The target is a ketosteroid isomerase-like protein from Actinomycetes.

Target sequence: MTTSHDDPTQVVKALVAAFNGDDLAAIEGLYEPDSVLIPRAGMEPVSGPDRMAGFARLRELGLPMKAEVRHSYIVDGIALLVVDWSIQGTAPDGREMNLSGTGTDVFRRGADGTWRYLIDNPDGGA

Starting nanobody, numbered sequentially along the chain: DVQLVESGGGLVNPGGSLRLSCAASGRTDFLDGMGWFRQAPGKEREFVVAISGDGATYDAVSLEGRFTISRDNAKNTVYLQINSLRPEDTAVYYCASTLGMTGSNRDDEQRYVYWGQGTLVTVSS

Here is the predicted structure of the unmutated complex.
Amino acid sequence: MTTSHDDPTQVVKALVAAFNGDDLAAIEGLYEPDSVLIPRAGMEPVSGPDRMAGFARLRELGLPMKAEVRHSYIVDGIALLVVDWSIQGTAPDGREMNLSGTGTDVFRRGADGTWRYLIDNPDGGA
Amino acid sequence: DVQLVESGGGLVNPGGSLRLSCAASGRTDFLDGMGWFRQAPGKEREFVVAISGDGATYDAVSLEGRFTISRDNAKNTVYLQINSLRPEDTAVYYCASTLGMTGSNRDDEQRYVYWGQGTLVTVSS
């Protein structure tokens, strides 16, 4: 039982829980309205509906996500987290899959005191 | 769903060249990296080349630069140019793709979500 609002590490945990629970609406609530996601190093950032479409595509794999916060740096209302994540298991055709990366994610504390993703950079450690 | 279809395989003489194609169709809007793997008779499947979503290319060092990948984003197609063919290049060549948001490890087949059926390249001995 953790709250996702007081601490950016809790936002990462909330994302994992929402993804694994197939709750895309909860995922959207973890992001600032002006936030972006960088799908892969060197690709154009996406936002809003395109970000959510990306999560929907990943959810279709039917594999669970895990994430571990490696480092957390907070200055005023901005946080930078280094997060190791994976999505692992058996593909629909029986192949074993291991999708993983190290993200460098930026969070902003809103006027309501709630932390949300501002820059989601899942391949940031590349 | 996404489908990858390879074409261009066949019988070639040693020292020759061949160009393979892989066309992606279906829900391609979040496909990112594309790569080629090959499996020779009696051997494990091995990485050949890949191209990332930003256009960077990566090849297996042991192949001495004889294998070149390129991409036509308008057609959702990648190409594998094979030059100076040798009998040991005889294999089934597979096209594969990754999804965005999945990190980068270009030579690891477990990171490739979609796979084609393969196209056979035979080099005369």
């Amino acid at each position: 039982m953790t709250t996702s609002h007081d601490d950016p590490t809790q936002v990462v945990k909330a994302l994992v829980a929402a993804f694994n629970g197939d709750d895309l609406a909860a995922i959207e609530g973890l992001y600032e309205p002006d936030s972006v996601l960088i799908p892969r190093a060197g690709m154009e950032p996406v936002s809003g509906p395109d970000r959510m479409a990306g999560f929907a595509r990943l959810r279709e794999l039917g594999l669970p996500m895990k994430a571990e916060v490696r480092h957390s740096y907070i200055v005023d209302g901005i946080a930078l987290l280094v997060v190791d994540w994976s999505i692992q298991g058996t593909a629909p055709d029986g192949r074993e899959m291991n999708l993983s990366g190290t993200g460098t994610d930026v969070f902003r504390r809103g006027a309501d005191g709630t932390w949300r993703y501002l820059i989601d950079n899942p391949d940031g450690g590349a | 769903d996404v489908q990858l279809v390879e074409s261009g395989g066949g019988l070639v003489n040693p020292g020759g060249s061949l160009r393979l194609s892989c066309a992606a169709s279906g829900r391609t809007d979040f496909l990112d990296g594309m790569g080629w793997f090959r499996q020779a008779p009696g051997k494990e499947r091995e990485f050949v080349v890949a191209i990332s979503g930003d256009g960077a290319t990566y090849d297996a060092v042991s192949l001495e630069g004889r294998f070149t990948i390129s991409r036509d984003n308008a057609k959702n197609t990648v190409y594998l140019q094979i030059n100076s063919l040798r009998p040991e290049d005889t294999a089934v060549y597979y096209c594969a793709s990754t999804l965005g948001m999945t990190g980068s490890n270009r030579d690891d087949e477990q990171r490739y979500v979609y796979w084609g059926q393969g196209t056979l390249v035979t080099v005369s001995s």

All structures here are computed, and the effect of each swap is inferred from a model's assessment of the predicted interface rather than measured.

## Trial 1: position 110

What happens when the binder's CDR3 loop goes from Q to S at position 110? The predicted effect is about neutral, so the starting design remains the template, the best design so far. Q110 rests against target M97 and N98. Serine gives up that packing but keeps the backbone hydrogen bond to N98, suggesting that the glutamine side chain adds little.

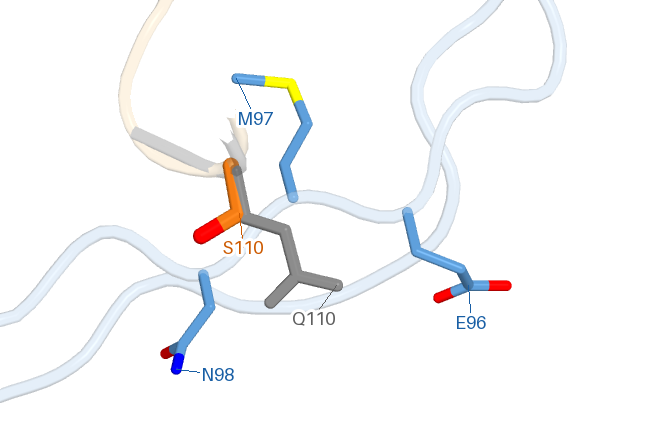
Q to S at position 110 near target E96, M97 and N98, with the old side chain gray, the new one orange and target residues blue. Dashes in these pictures mark polar contacts in a single prediction; the text counts only contacts that most of the models share.

## Trial 2: arginine at 103

How does G to R at position 103 fare? It is strongly disfavored by the calculation and is dropped. The glycine only grazes target W85, S100 and D123. Arginine could in principle pair with the acidic D123, but the variant has no reliable modelled pose to explain the result.

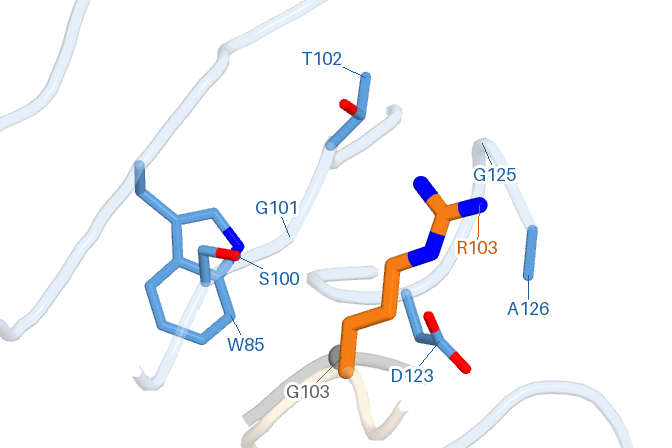
G to R at position 103, beside target W85, S100 and D123.

## Trial 3: positions 30 and 113

What about F to Y at position 30 with V to F at position 113? The pair is predicted to bind far worse, and the template stands. Binder F30 lies against target G54, while V113 meets target M97 and L99 and hydrogen bonds to R95 through its backbone. The added hydroxyl or the bulky new ring might disturb these contacts, but the variant's placement is uncertain.

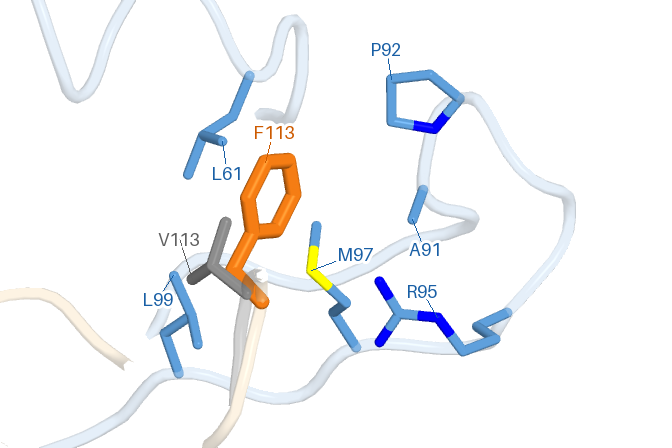
V to F at position 113, laid onto the earlier pose near target R95, M97 and L99.

## Trial 4: lysine at 103

What does G to K at position 103 do? Its predicted effect is strongly negative, so glycine stays. Lysine puts a long, positive side chain where glycine lightly met target W85, S100 and D123. Without a dependable pose, the cause remains open.

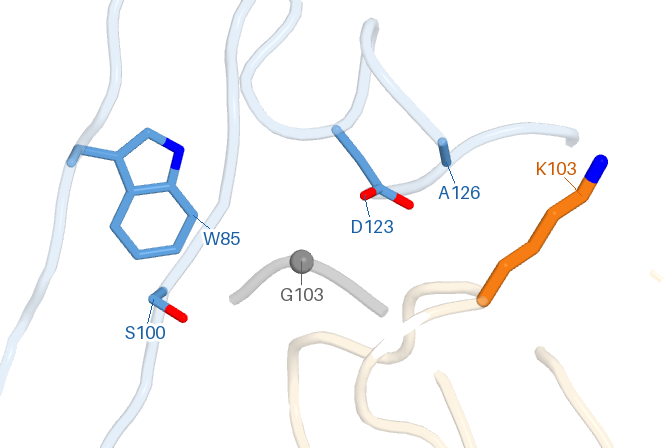
G to K at position 103, overlaid on the earlier pose with target W85, S100 and D123.

## Trial 5: positions 111 and 112

How do R to W at position 111 and Y to F at position 112 fare together? They are computed to be very unfavorable, and neither is kept. Binder R111 hydrogen bonds to target S100, including its backbone, and the Y112 backbone bonds to target R95. A rigid tryptophan may suit that polar spot poorly, but the new pose is unresolved and neither swap is tested alone.

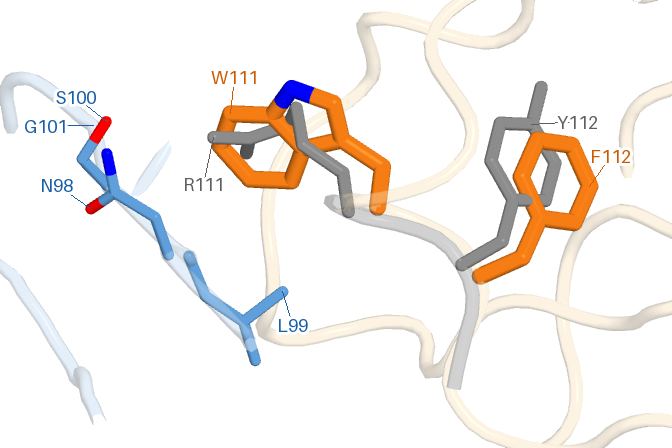
R to W at position 111 and Y to F at position 112, near target N98, L99 and S100.

## Trial 6: phenylalanine at 110

And Q to F at position 110? This swap is disfavored and set aside, with its contacts uncertain. Since serine is tolerated here, the edge of the target strand at M97 and N98 may accommodate a small or polar residue more easily than an aromatic ring.

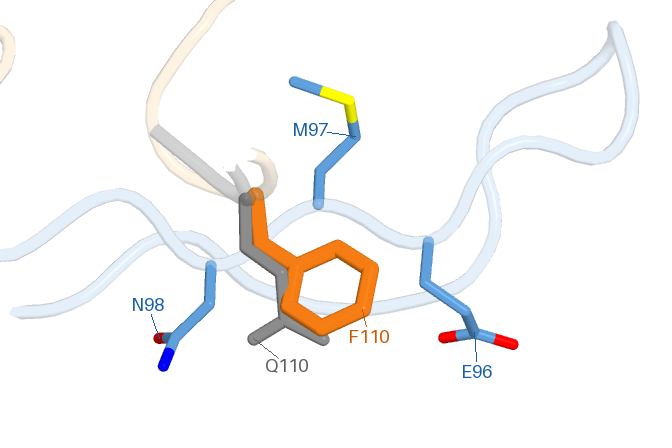
Q to F at position 110, alongside target E96, M97 and N98.

## Trial 7: threonine at 103

What comes of G to T at position 103? The variant is predicted to bind much worse and is discarded. Threonine is neutral, so positive charge alone cannot explain the results near target S100 and D123. This template may rely on glycine's flexibility, though there is no trustworthy pose to confirm it.

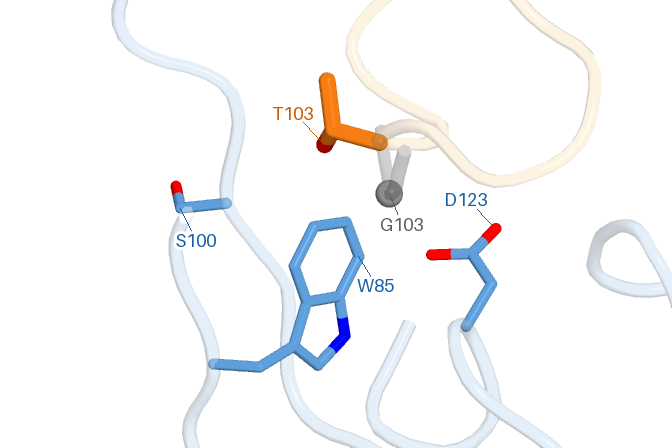
G to T at position 103, with target W85, S100 and D123.

## Trial 8: tryptophan at 30

How does the calculation treat F to W at position 30, in CDR1? It favors the swap, and W30 enters the template. Where phenylalanine packed only against target G54, tryptophan also reaches L37, P39, V46, D50 and R57. Binder L99 gains contact with target R57 too. The larger ring plausibly covers more nonpolar surface beside the helix, where G54 leaves room.

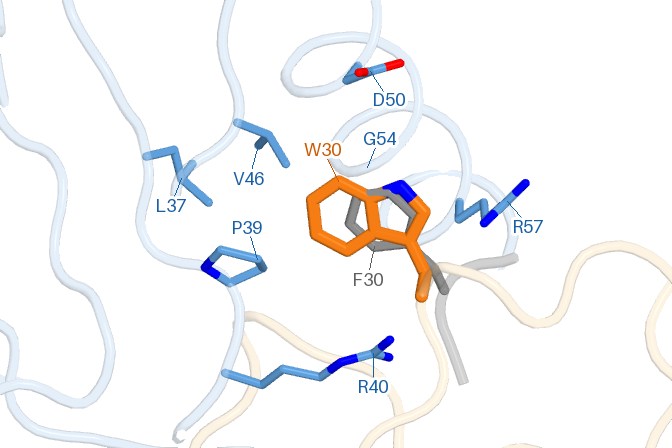
F to W at position 30, among target L37, P39, V46, G54 and R57.

## Trial 9: position 103 on the current template

With W30 in place, what does G to R at position 103 do? This time the predicted effect is positive, and R103 is carried forward. In place of glycine's glancing contacts, arginine forms a salt bridge with target D123, hydrogen bonds to target T102, rests on G101 and pairs its backbone with that of S100. Binder T102 gains packing against target W85, while M101 loses target F55.

The same swap was strongly disfavored alongside F30. Perhaps W30 settles the binder into a position from which arginine can reach these partners.

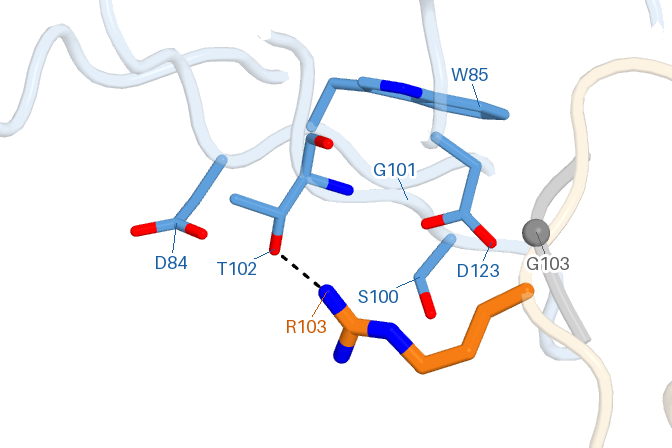
G to R at position 103, facing target S100, G101, T102 and D123.

## Trial 10: positions 32 and 99

Do D to E at position 32 and L to I at position 99 make a difference? Together they are computed to be highly unfavorable, and both are dropped. Binder D32 forms a salt bridge with target R40, and binder L99 leans on target R57. The swaps preserve charge and nonpolar character, so length or branching may matter, though the modelled pose is too uncertain to show how.

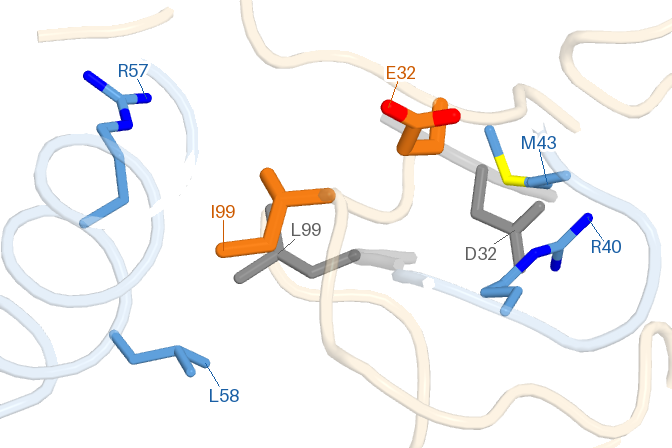
D to E at position 32 and L to I at position 99, near target R40 and R57.

## Trial 11: arginine at 30

What about W to R at position 30? Predicted binding is far worse, so tryptophan stays. The model cannot place the variant confidently, but a flexible, charged side chain is probably a poor substitute for a broad ring over target L37, P39 and V46, especially beside the positive R57.

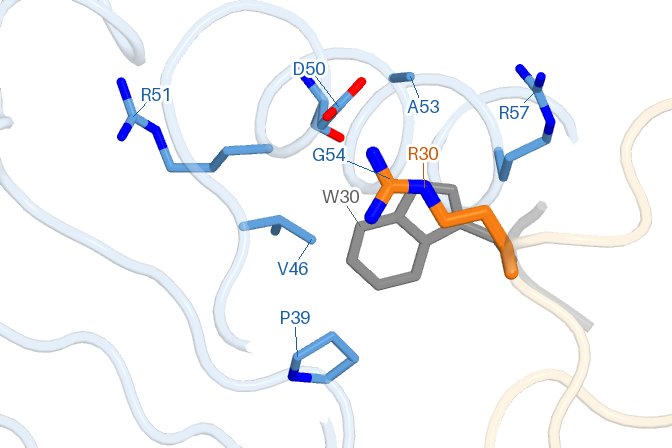
W to R at position 30, laid onto the earlier pose near target P39, V46 and R57.

## Trial 12: positions 30 and 111

What follows from W to Y at position 30 plus R to N at position 111? The combination is heavily disfavored, leaving the template unchanged. By now binder R111 only brushes target N98 and L99, whereas W30 packs extensively and hydrogen bonds to the target D50 backbone. Losing tryptophan seems the likelier cause, but paired swaps and an unreliable pose leave that unproven.

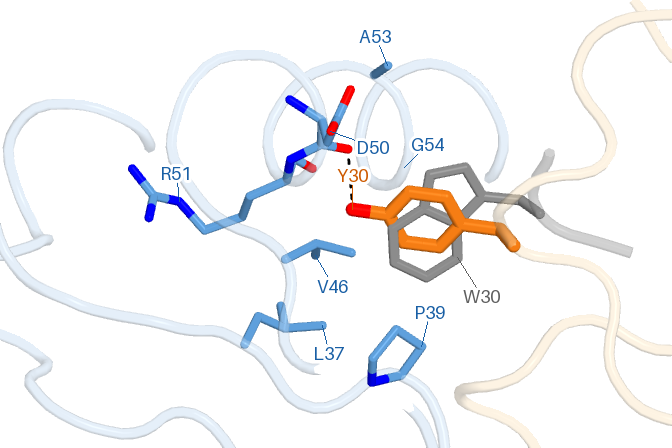
W to Y at position 30, with target L37, P39, V46 and D50.

## Trial 13: position 29

How does D to W at position 29 turn out? The predicted effect is sharply negative, and D29 is retained. The aspartate forms a salt bridge with target R57, which neutral tryptophan cannot reproduce. That loss is a plausible cause, although the new contacts are unclear.

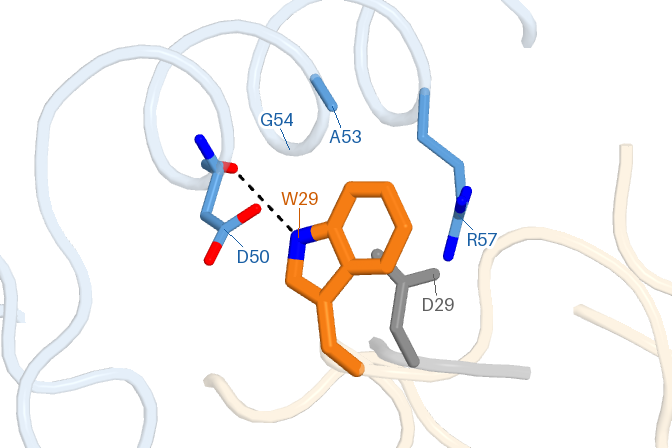
D to W at position 29, beside target A53, G54 and R57.

## Trial 14: positions 104 and 111

What happens with S to P at position 104 and R to N at position 111? The pair is predicted to bind better, and both join the template. The contacts do not explain why: before and after, position 104 merely skims target D123, and position 111 skims target N98 and L99. Proline might stiffen the loop, but neither swap can be credited alone.

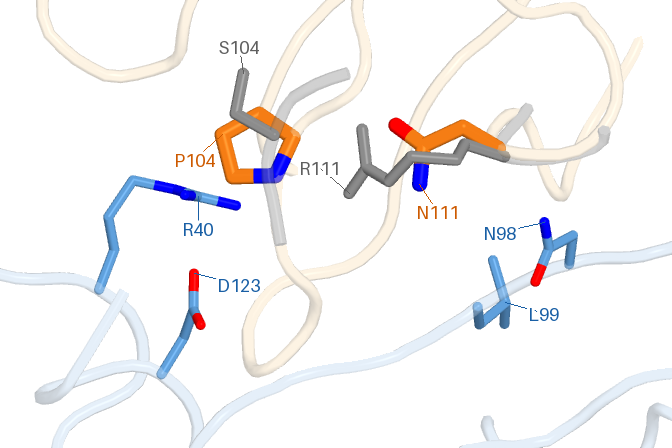
S to P at position 104 and R to N at position 111, near target R40, N98, L99 and D123.

## Trial 15: positions 30 and 103

What if W to F at position 30 and R to G at position 103 restore the starting residues? The calculation strongly disfavors this, and the template holds. No dependable pose emerges. The swaps remove both the broad ring at the target helix and the charge paired with target D123, so the result fits the earlier gain from each.

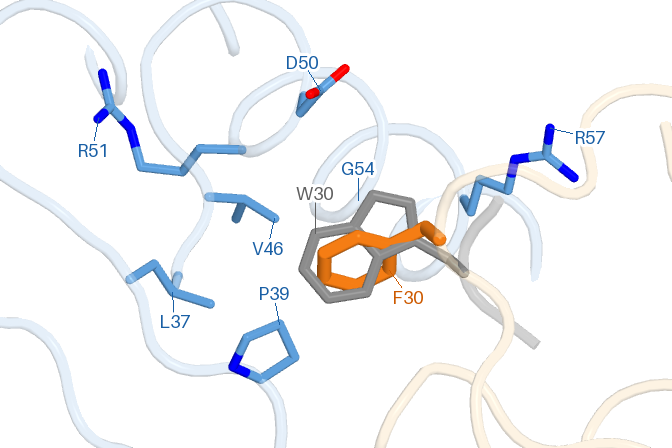
W to F at position 30, among target L37, P39, V46 and G54.

## Trial 16: positions 100 and 102

How about G to L at position 100 with T to V at position 102? This is computed to be favorable and becomes the template. Glycine scarcely reached target P39, whereas leucine packs against both P39 and M43. Binder V102 keeps threonine's contact with target L99, loses the one with W85 and gains a backbone hydrogen bond to R40. Extra nonpolar burial may outweigh the losses, which include W30's hydrogen bond to target D50.

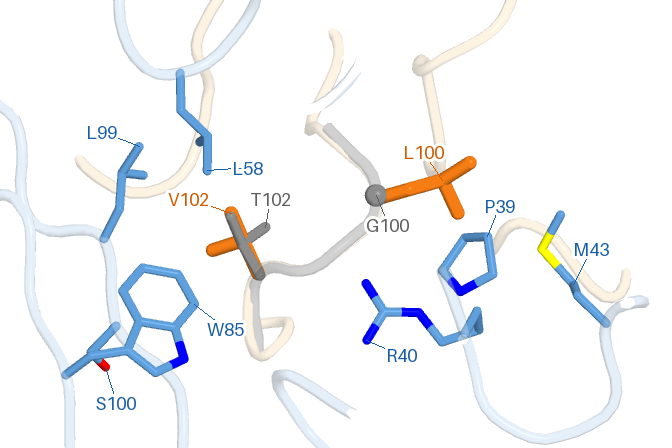
G to L at position 100 and T to V at position 102, with target P39, R40, M43 and L99.

## Trial 17: positions 102 and 112

What do V to T at position 102 and Y to S at position 112 bring? The variant is predicted to bind far worse and is not kept. Threonine regains target W85 but loses the backbone bond to R40. Binder S112 gains a backbone bond to target R95, which tyrosine only grazed. Farther away, W30 gains target D50 but loses L37 and V46. This shift may be costly, though either swap could be responsible.

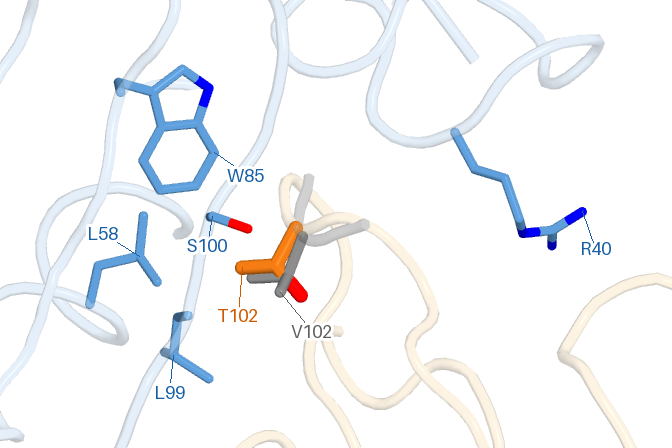
V to T at position 102, near target R40, W85 and L99.

## What this target wants

The best design comes from trial 16 and is predicted to bind far better than the start, with a confidently modelled interface. It carries W30, L100, V102, R103, P104 and N111.

Final sequence: DVQLVESGGGLVNPGGSLRLSCAASGRTDWLDGMGWFRQAPGKEREFVVAISGDGATYDAVSLEGRFTISRDNAKNTVYLQINSLRPEDTAVYYCASTLLMVRPNRDDEQNYVYWGQGTLVTVSS

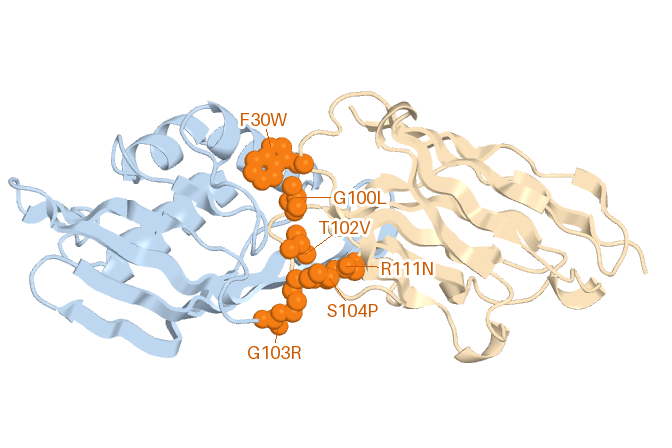
The final complex, with the target pale blue, the binder pale orange and side chains that differ from the start as orange spheres.

The predictions favor tryptophan at binder position 30, covering target L37, P39, V46 and G54. With that ring present, they also favor arginine at 103, paired with target D123. Nonpolar L100, M101 and V102 extend the packing across target M43, L58 and L99, although L100 and V102, like P104 and N111, are supported only as a pair.

The favored designs keep aspartates at 29 and 32 opposite target R57 and R40, along with backbone hydrogen bonds from 110 and 113 to target N98 and R95.

The calculations argue against replacing W30 or putting bulky aromatics at 29 and 110. More tentatively, since the swaps were paired, they disfavor aromatics at 111 and 113 and even conservative changes at 32 and 99. These preferences depend on context: as position 103 shows, a swap disfavored on one template can be favored on another.